# Minibinder designs against a DUF4258 domain-containing protein

The target is a DUF4258 domain-containing protein from Bacilli.

Target sequence: MIITKHAIQRFKERITSESPEVIRIFIEADVKSSTILYRLNNIEKRICNGVIYVLDCTNETTPKVITLYLAH

Starting binder sequence: NPPPTPEIRERTRRRLERFLGGAIARQRAKIAELRRSGKDPRRYVILRRRLANFERVARERLAAVGELDTEAELEALFQ

Backbone model:
């Protein structure tokens, strides 16, 4: 799984501030525990603990977390 | 390559405990501040739940130090 610099920055802004290394672990743990909301083309949205993760699944073996936001 | 030695595993466990434990301690402090202020109850709940999930993941990663067979797998515990 690839986690973009943009996703790390959004995590800092929207969730909590931590080092990039720790944030990667937070995001991996959340995505691993998440459930699929829906998928449109290569974009998959998943939810865990009130956070929505947006994944680019163009490469199914190495999905890319591109952004995230709080669920309403 | 031969499996990691007990010395390498113990050093890895201590390093991982410091790394994950430091993150847990910082997050607990942030959650406590949110609780005291009362300004953002939804974010407080989200952070509390995510910390509980992270604490579970931390326990799993620490337990894996004794079970993984390569130094590369051990280093992956920090990612």
């Amino acid at each position: 799984m690839i986690i973009t610099k943009h996703a790390i920055q959004r995590f800092k802004e929207r969730i909590t501030s931590e080092s990039p290394e720790v944030i990667r672990i937070f995001i991996e743990a959340d995505v691993k525990s998440s459930t699929i909301l829906y998928r449109l083309n290569n974009i998959e949205k998943r939810i865990c603990n009130g956070v929505i993760y947006v994944l680019d699944c163009t490469n199914e073996t190495t999905p890319k977390v591109i952004t995230l936001y709080l669920a309403h | 390559n031969p499996p990691p030695t007990p010395e390498i595993r113990e050093r890895t466990r201590r390093r991982l405990e410091r790394f994950l434990g430091g993150a847990i301690a910082r997050q607990r402090a942030k959650i406590a501040e949110l609780r005291r202020s009362g300004k953002d109850p939804r974010r407080y709940v989200i952070l509390r739940r995510r910390l509980a999930n992270f604490e579970r993941v931390a326990r799993e990663r620490l337990a894996a130090v004794g079970e993984l067979d390569t130094e590369a797998e051990l280093e992956a515990l920090f990612q």

All structures and binding changes described here are computational predictions, not experimental observations.

## Gln27→Leu and Arg61→Gln

In the binder's first helix, Gln27 hydrogen-bonds to target Thr16 and Glu18 and rests against Phe26. In its second, Arg61 lies on target Ile25 and forms a salt bridge with Glu28. With Leu and Gln in their places, the design ranks far worse than the start. Neither new residue holds a contact, probably because leucine's side chain cannot hydrogen-bond and glutamine lacks the charge.

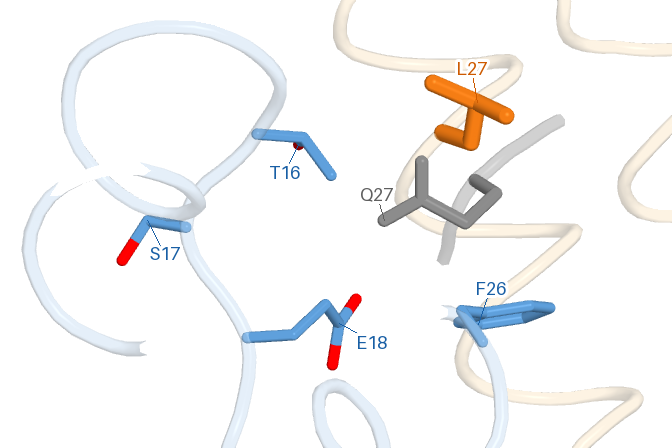
Gln27→Leu, with the old side chain gray, the new one orange, and target Thr16, Glu18 and Phe26 blue. These views use one predicted model apiece and draw its polar contacts as dashes; a bond that most other predictions lack is treated as absent in the text.

## Phe54→Met and Leu77→Phe

Binder Phe54, in the second helix, covers target Ile25 and Phe26, while Leu77, in the third, grazes Ile25. The predicted effect of changing both is strongly negative. Met54 keeps only target Phe26, Phe77 makes no lasting contact, and binder Phe19 also loses Ile25. Poorer burial of this hydrophobic patch may be responsible.

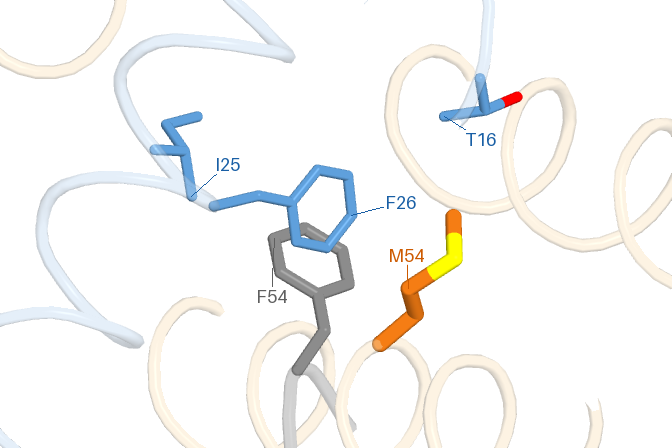
Phe54→Met beside target Thr16, Ile25 and Phe26.

## Phe19→Tyr and Lys30→Tyr

Both tyrosines enter the first helix, where Phe19 meets target Glu21, Val22 and Ile25, and Lys30 just reaches Thr16. This design ranks worse than the parent sequence. Tyr30 settles on target Thr16, but Tyr19 retains only Val22, suggesting that its hydroxyl fits poorly on this largely nonpolar surface.

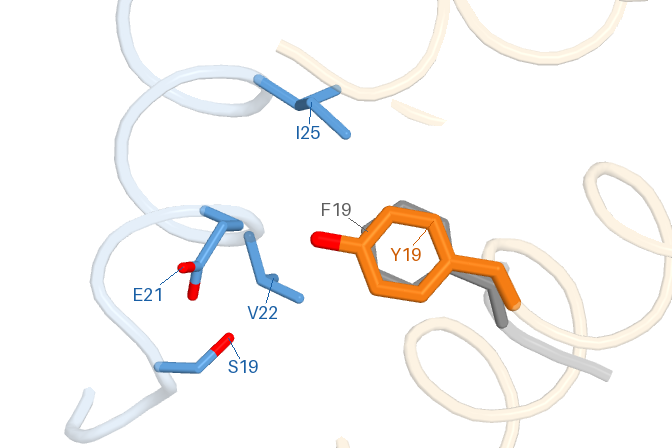
Phe19→Tyr with target Glu21, Val22 and Ile25.

## Asn53→His and Gln79→Tyr

Asn53, in the second helix, lightly touches target Ala29, Asp30, Ser33 and Asn49, and the binder's terminal Gln79 brushes Ile25 and Glu28. The changes are predicted to be deleterious. His53 sits against target Ala29 and hydrogen-bonds to its backbone, while Tyr79 stays peripheral. The cost may lie elsewhere, since binder Gln27 loses its bond to target Glu18 and Leu47 leaves Thr16.

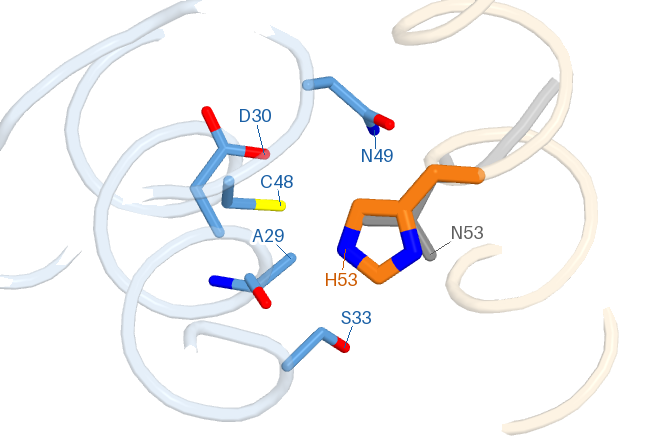
Asn53→His among target Ala29, Asp30, Ser33 and Asn49.

## Arg43→Asn and Leu77→Phe

Arg43, in the second helix, hydrogen-bonds to the backbone of target Ile15, and binder Leu77 skims Ile25. The changed design is predicted to bind more weakly. The shorter Asn43 hardly reaches target Ile15, and Phe77 again finds no stable partner. Either change could carry the penalty.

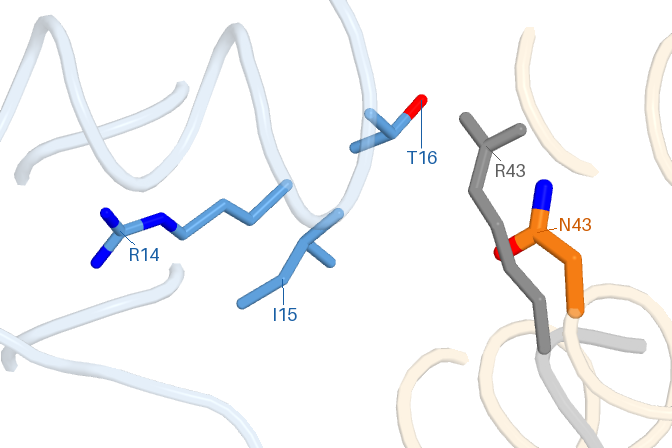
Arg43→Asn near target Arg14, Ile15 and Thr16.

## Arg56→Ala and Phe78→Trp

Arg56, in the second helix, makes only glancing contact with target Ser33, as does Phe78, in the third, with Ile25. With Ala and Trp here, the design ranks far better and becomes the parent sequence.

Ala56 has no persistent contact and Trp78 only grazes target Glu21, so their own contacts do not explain the gain. Elsewhere, binder Phe54 adds target Val22 and Arg50 trades target Phe11 for Asn49, while Leu47 loses Ile15. Alanine's helix preference or tryptophan's bulk may reseat the binder.

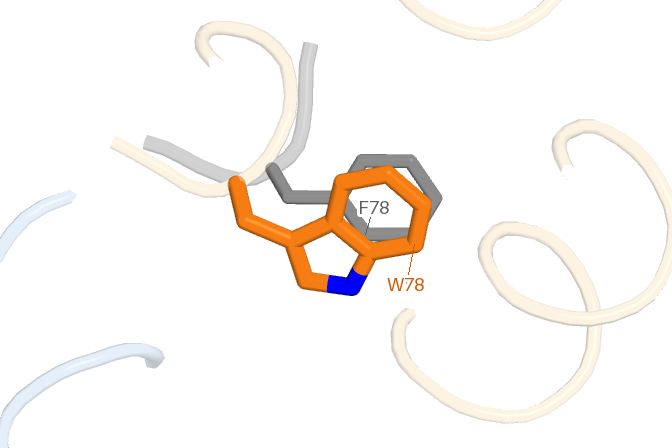
Phe78→Trp, with no target residue near enough to be drawn.

## Lys30→Arg and Arg50→Ser

Binder Lys30 now hydrogen-bonds to target Thr16. Arg50, in the second helix, lies against target Ile15, Phe26 and Asn49, bonds to the Asn49 backbone and pairs with Asp30. The changes are predicted to be beneficial, and both join the parent sequence.

Arg30 keeps the bond to target Thr16, and Ser50 touches Phe26 and hydrogen-bonds to Asp30. Binder Leu51 gains target Phe26, Arg42 gains Leu70, and Arg43 bonds to the Glu13 backbone. A small residue at 50 may let its neighbours approach, although its effect is not isolated.

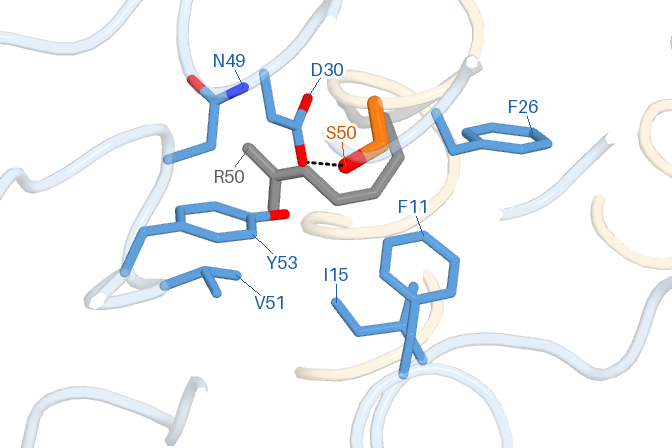
Arg50→Ser among target Ile15, Phe26, Asp30 and Asn49.

## Arg49→Asn and Thr70→Gly

Binder Arg49, in the second helix, leans on target Asn49, while the loop residue Thr70 has no regular target partner. The predicted effect of changing them is neutral. The new asparagine still meets target Asn49, so this contact seems to need no charge, and Gly70 stays unengaged.

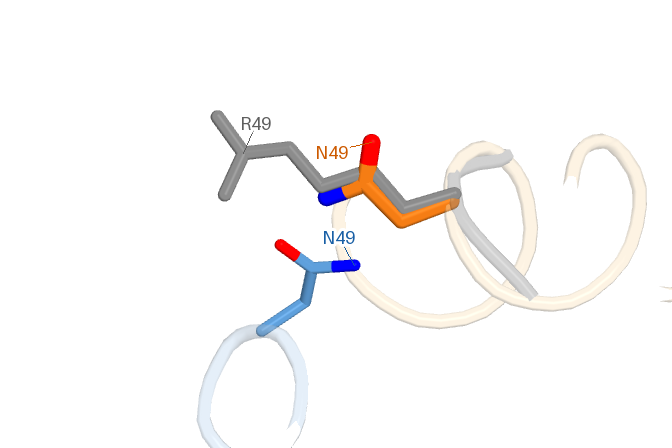
Binder Arg49→Asn beside target Asn49.

## Arg42→Tyr and Glu60→Gln

In the second helix, Arg42 rests on target Leu70 and bonds to the Ala71 backbone, and Glu60 forms a salt bridge with target Lys32. The design ranks level with the parent sequence. Tyr42 lies against target Leu70 and His72, and Gln60 hydrogen-bonds to Lys32, apparently a fair exchange.

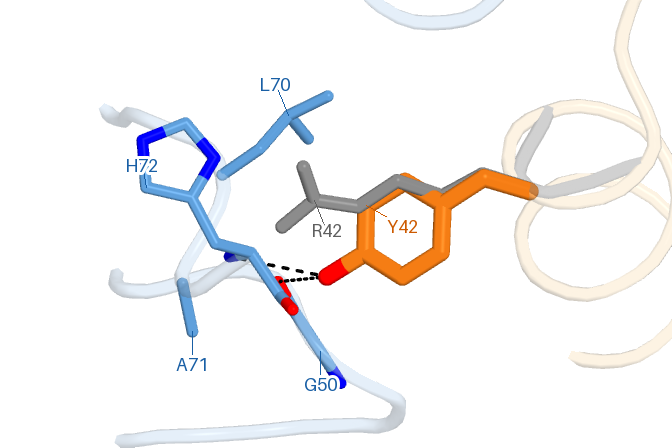
Arg42→Tyr with target Leu70, Ala71 and His72.

## Arg26→His and Phe54→Val

Arg26, in the first helix, forms a salt bridge with target Glu18, and binder Phe54 spans Val22, Ile25 and Phe26. Predicted binding is weaker after the changes. His26 holds target Glu18 through a hydrogen bond instead, Val54 misses Val22, and binder Arg61 loses Ile25. Both the lost charge pair and the smaller hydrophobic side chain plausibly contribute.

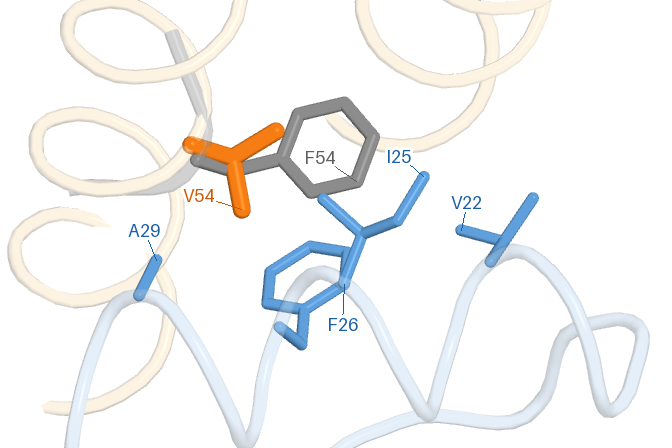
Phe54→Val facing target Val22, Ile25, Phe26 and Ala29.

## Phe54→Asp and Glu60→Met

Aspartate replaces the ring that covers target Val22, Ile25 and Phe26, and methionine replaces the partner of target Lys32. The design ranks far worse. No reliable bound arrangement emerges, so the new contacts are unknown. Burying a charge on a hydrophobic patch is the likeliest problem, perhaps compounded by losing the salt bridge.

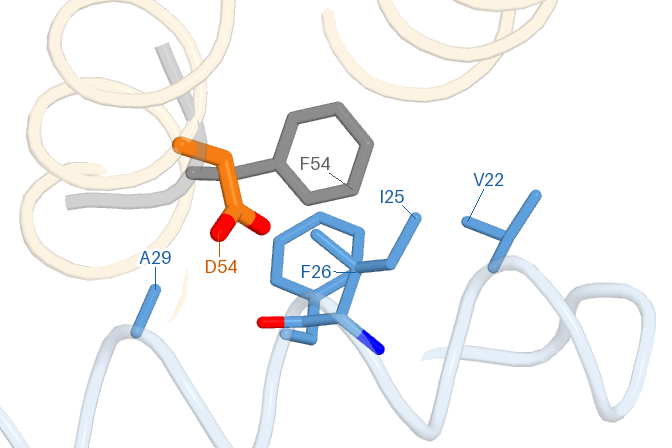
Phe54→Asp laid onto the parent sequence's pose, with target Val22, Ile25 and Phe26.

## Arg61→Lys and Glu67→Arg

Binder Arg61 contacts target Ile25 and pairs with Glu28, whereas Glu67, further along the second helix, has no settled contact. The changes are predicted to be neutral. Lys61 reproduces both interactions and Arg67 adds none, suggesting that either long, positive side chain serves at 61.

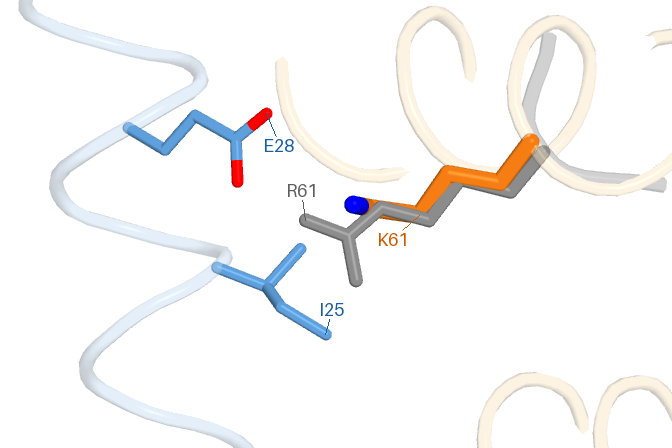
Arg61→Lys with target Ile25 and Glu28.

## Glu17→Ala and Arg49→Asn

Glu17, in the first helix, does not engage the target, and binder Arg49 touches target Asn49. The ranking is essentially unchanged. Ala17 also stays uninvolved and the asparagine preserves the contact at 49, which probably explains the tolerance.

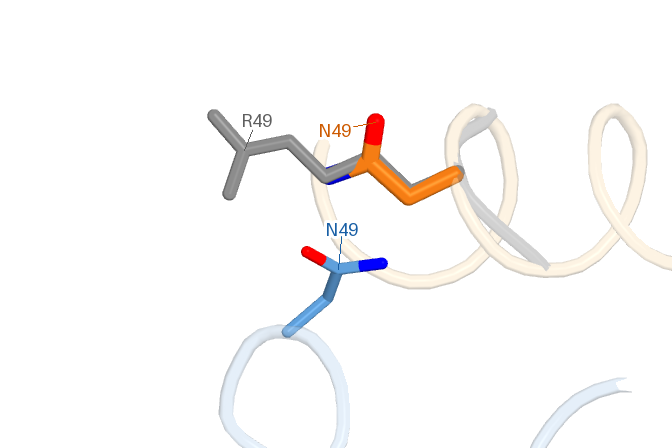
Binder Arg49→Asn next to target Asn49.

## Arg43→Met and Gln79→Asn

Binder Arg43 bonds to the backbone of target Glu13 and lies along Ile15, while Gln79 brushes Ile25 and Glu28. This design is predicted to bind about as tightly as the parent sequence. Met43 keeps target Ile15, and Asn79 grazes Glu28. Binder Arg42 and Ile46 lose packing, possibly offset by a new bond from Arg30 to the target Ile15 backbone.

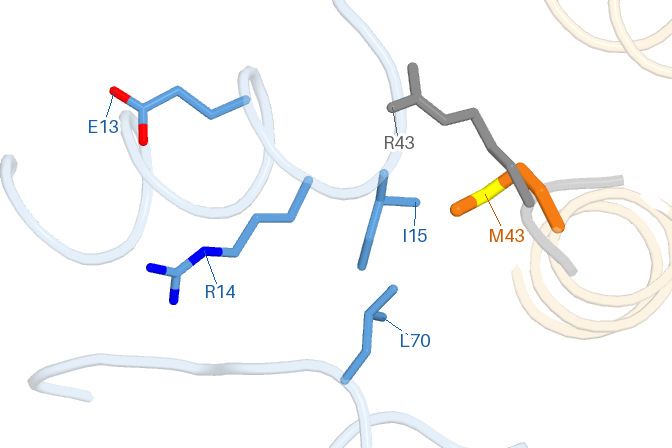
Arg43→Met near target Glu13, Ile15 and Leu70.

## Arg49→Asn and Thr70→Asn

Asparagines replace binder Arg49, which meets target Asn49, and Thr70, in a loop outside the interface. The predicted effect is neutral. The contact at 49 persists and Asn70 forms none, so the target likely sees little difference.

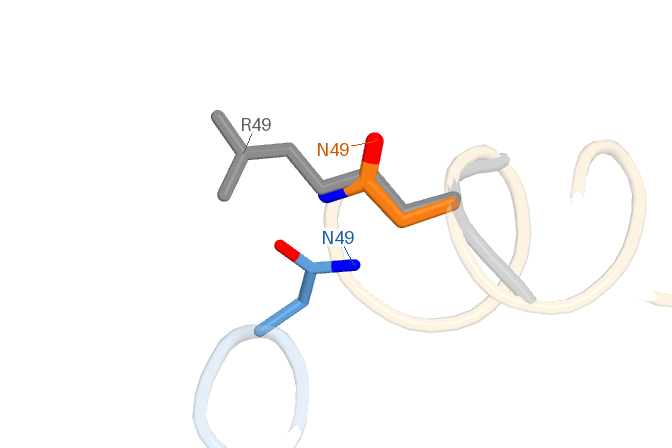
Binder Arg49→Asn alongside target Asn49.

## Ala23→Thr and Arg42→Glu

Ala23, in the first helix, sits on target Val22, and binder Arg42 engages Leu70 and Ala71. The design ranks about the same. Thr23 keeps target Val22, while Glu42 only skims Leu70, Ala71 and His72, implying that this end of the target contributes little.

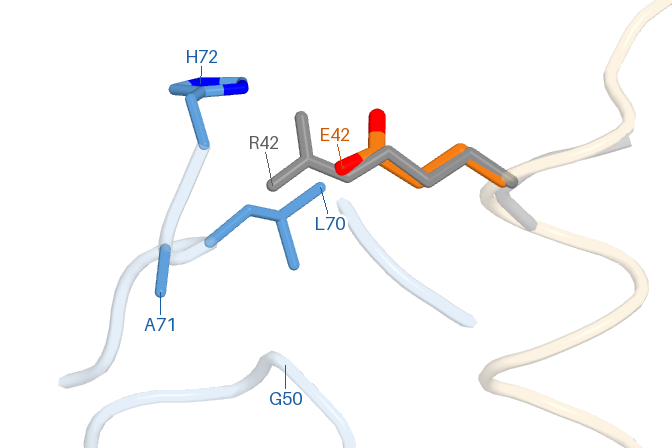
Arg42→Glu beside target Leu70, Ala71 and His72.

## Ser50→Tyr and Leu51→Val

Binder Ser50 and Leu51 both touch target Phe26, and Ser50 hydrogen-bonds to Asp30. The changes are predicted to be strongly deleterious. Tyr50 contacts target Phe11, Ile15 and Phe26 and bonds to Asp30 and Tyr53, but Val51 scarcely reaches Phe26, and binder Arg42, Arg43 and Ile46 all lose contacts. The ring may prop the helix away despite its own interactions, and the shorter valine may add to the cost.

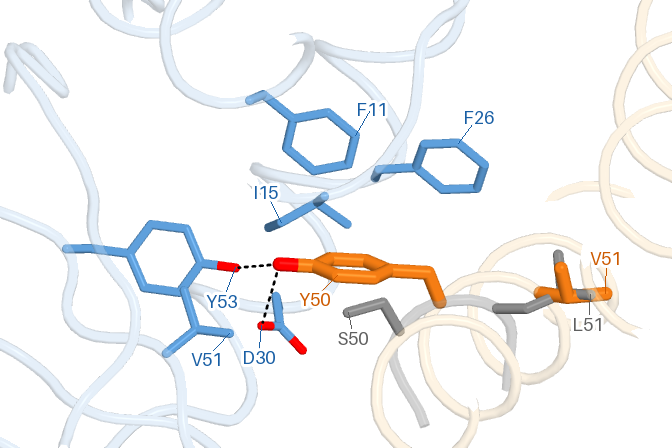
Ser50→Tyr and Leu51→Val among target Phe11, Ile15, Phe26, Asp30 and Tyr53.

## Arg43→Asn and Arg49→Glu

Binder Arg43 contacts target Glu13 and Ile15, and Arg49 meets target Asn49. Replacing both leaves predicted binding about the same. Asn43 bonds to the target Ile15 backbone and Glu49 maintains its contact, so neither positive charge appears necessary. This hints that Leu77→Phe caused the earlier loss alongside Arg43→Asn, though the parent sequences differ.

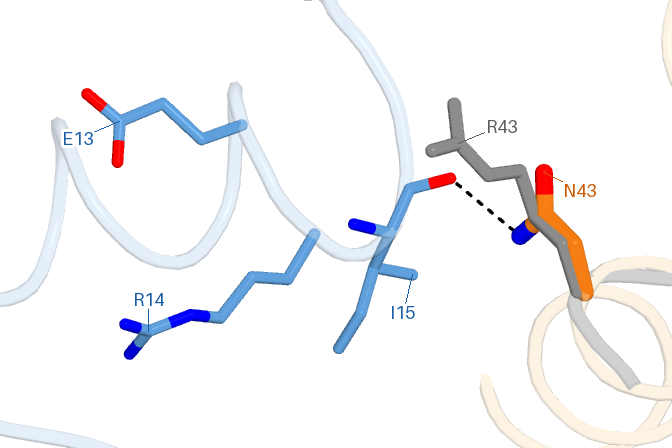
Arg43→Asn with target Glu13, Arg14 and Ile15.

## Ile46→Thr and Glu60→Gln

Ile46, in the second helix, nestles among target Ile15, Val51 and Leu70, and binder Glu60 pairs with Lys32. The changes are predicted to be neutral. Thr46 retains only target Ile15, Gln60 hydrogen-bonds to Lys32, and binder Arg42 gains His72. The lost packing seems either minor or compensated.

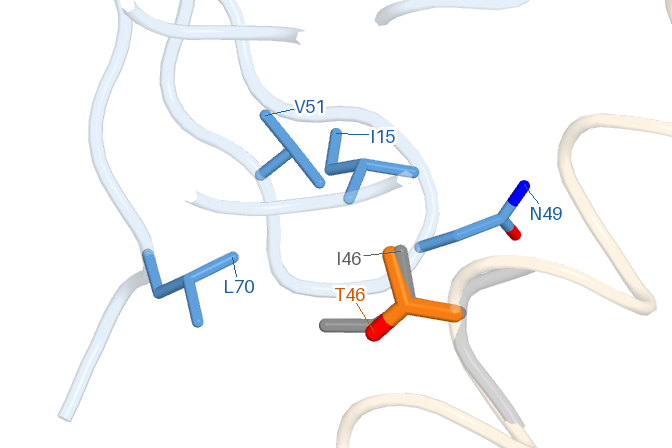
Ile46→Thr among target Ile15, Val51 and Leu70.

## Lys30→Arg, Arg50→Ser, Arg56→Ala and Phe78→Trp together

The best design carries only these four changes and ranks far better than the start, with a confidently predicted interface.

Final sequence: NPPPTPEIRERTRRRLERFLGGAIARQRARIAELRRSGKDPRRYVILRRSLANFEAVARERLAAVGELDTEAELEALWQ

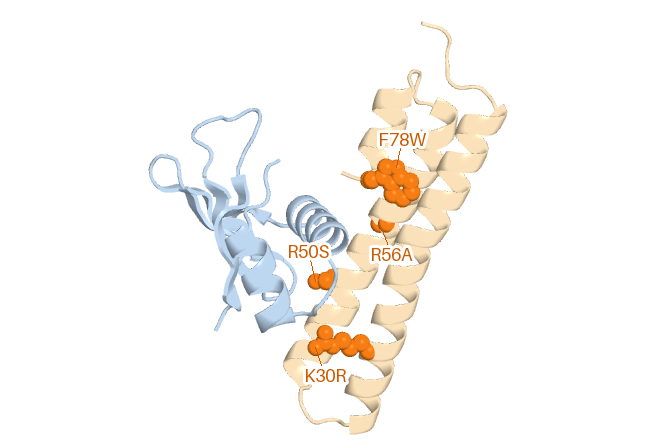
The final complex, with the target pale blue, the binder pale orange and the side chains that differ from the start as orange spheres.

The predictions favor hydrophobic cover over target Val22, Ile25 and Phe26, supplied by binder Phe19, Phe54 and Leu51. Around it they favor Gln27 and Arg26 facing target Thr16 and Glu18, Arg30 bonding to Thr16, Arg or Lys at 61 facing Glu28, and a small polar residue at 50 facing Asp30. Ala56 and Trp78 are worth keeping together despite their scant contact. Binder positions 17, 23, 42, 43, 46, 49, 67 and 70 tolerate the changes tried on the final sequence, as does Gln at 60.

Because every design pairs two changes, individual assignments remain inferences. With that limit, the predictions argue against Met, Val or Asp at 54, Tyr at 19 or 50, Val at 51, His at 53, Phe at 77, and giving up the hydrogen bonds at 27 or the salt bridges at 26 and 61.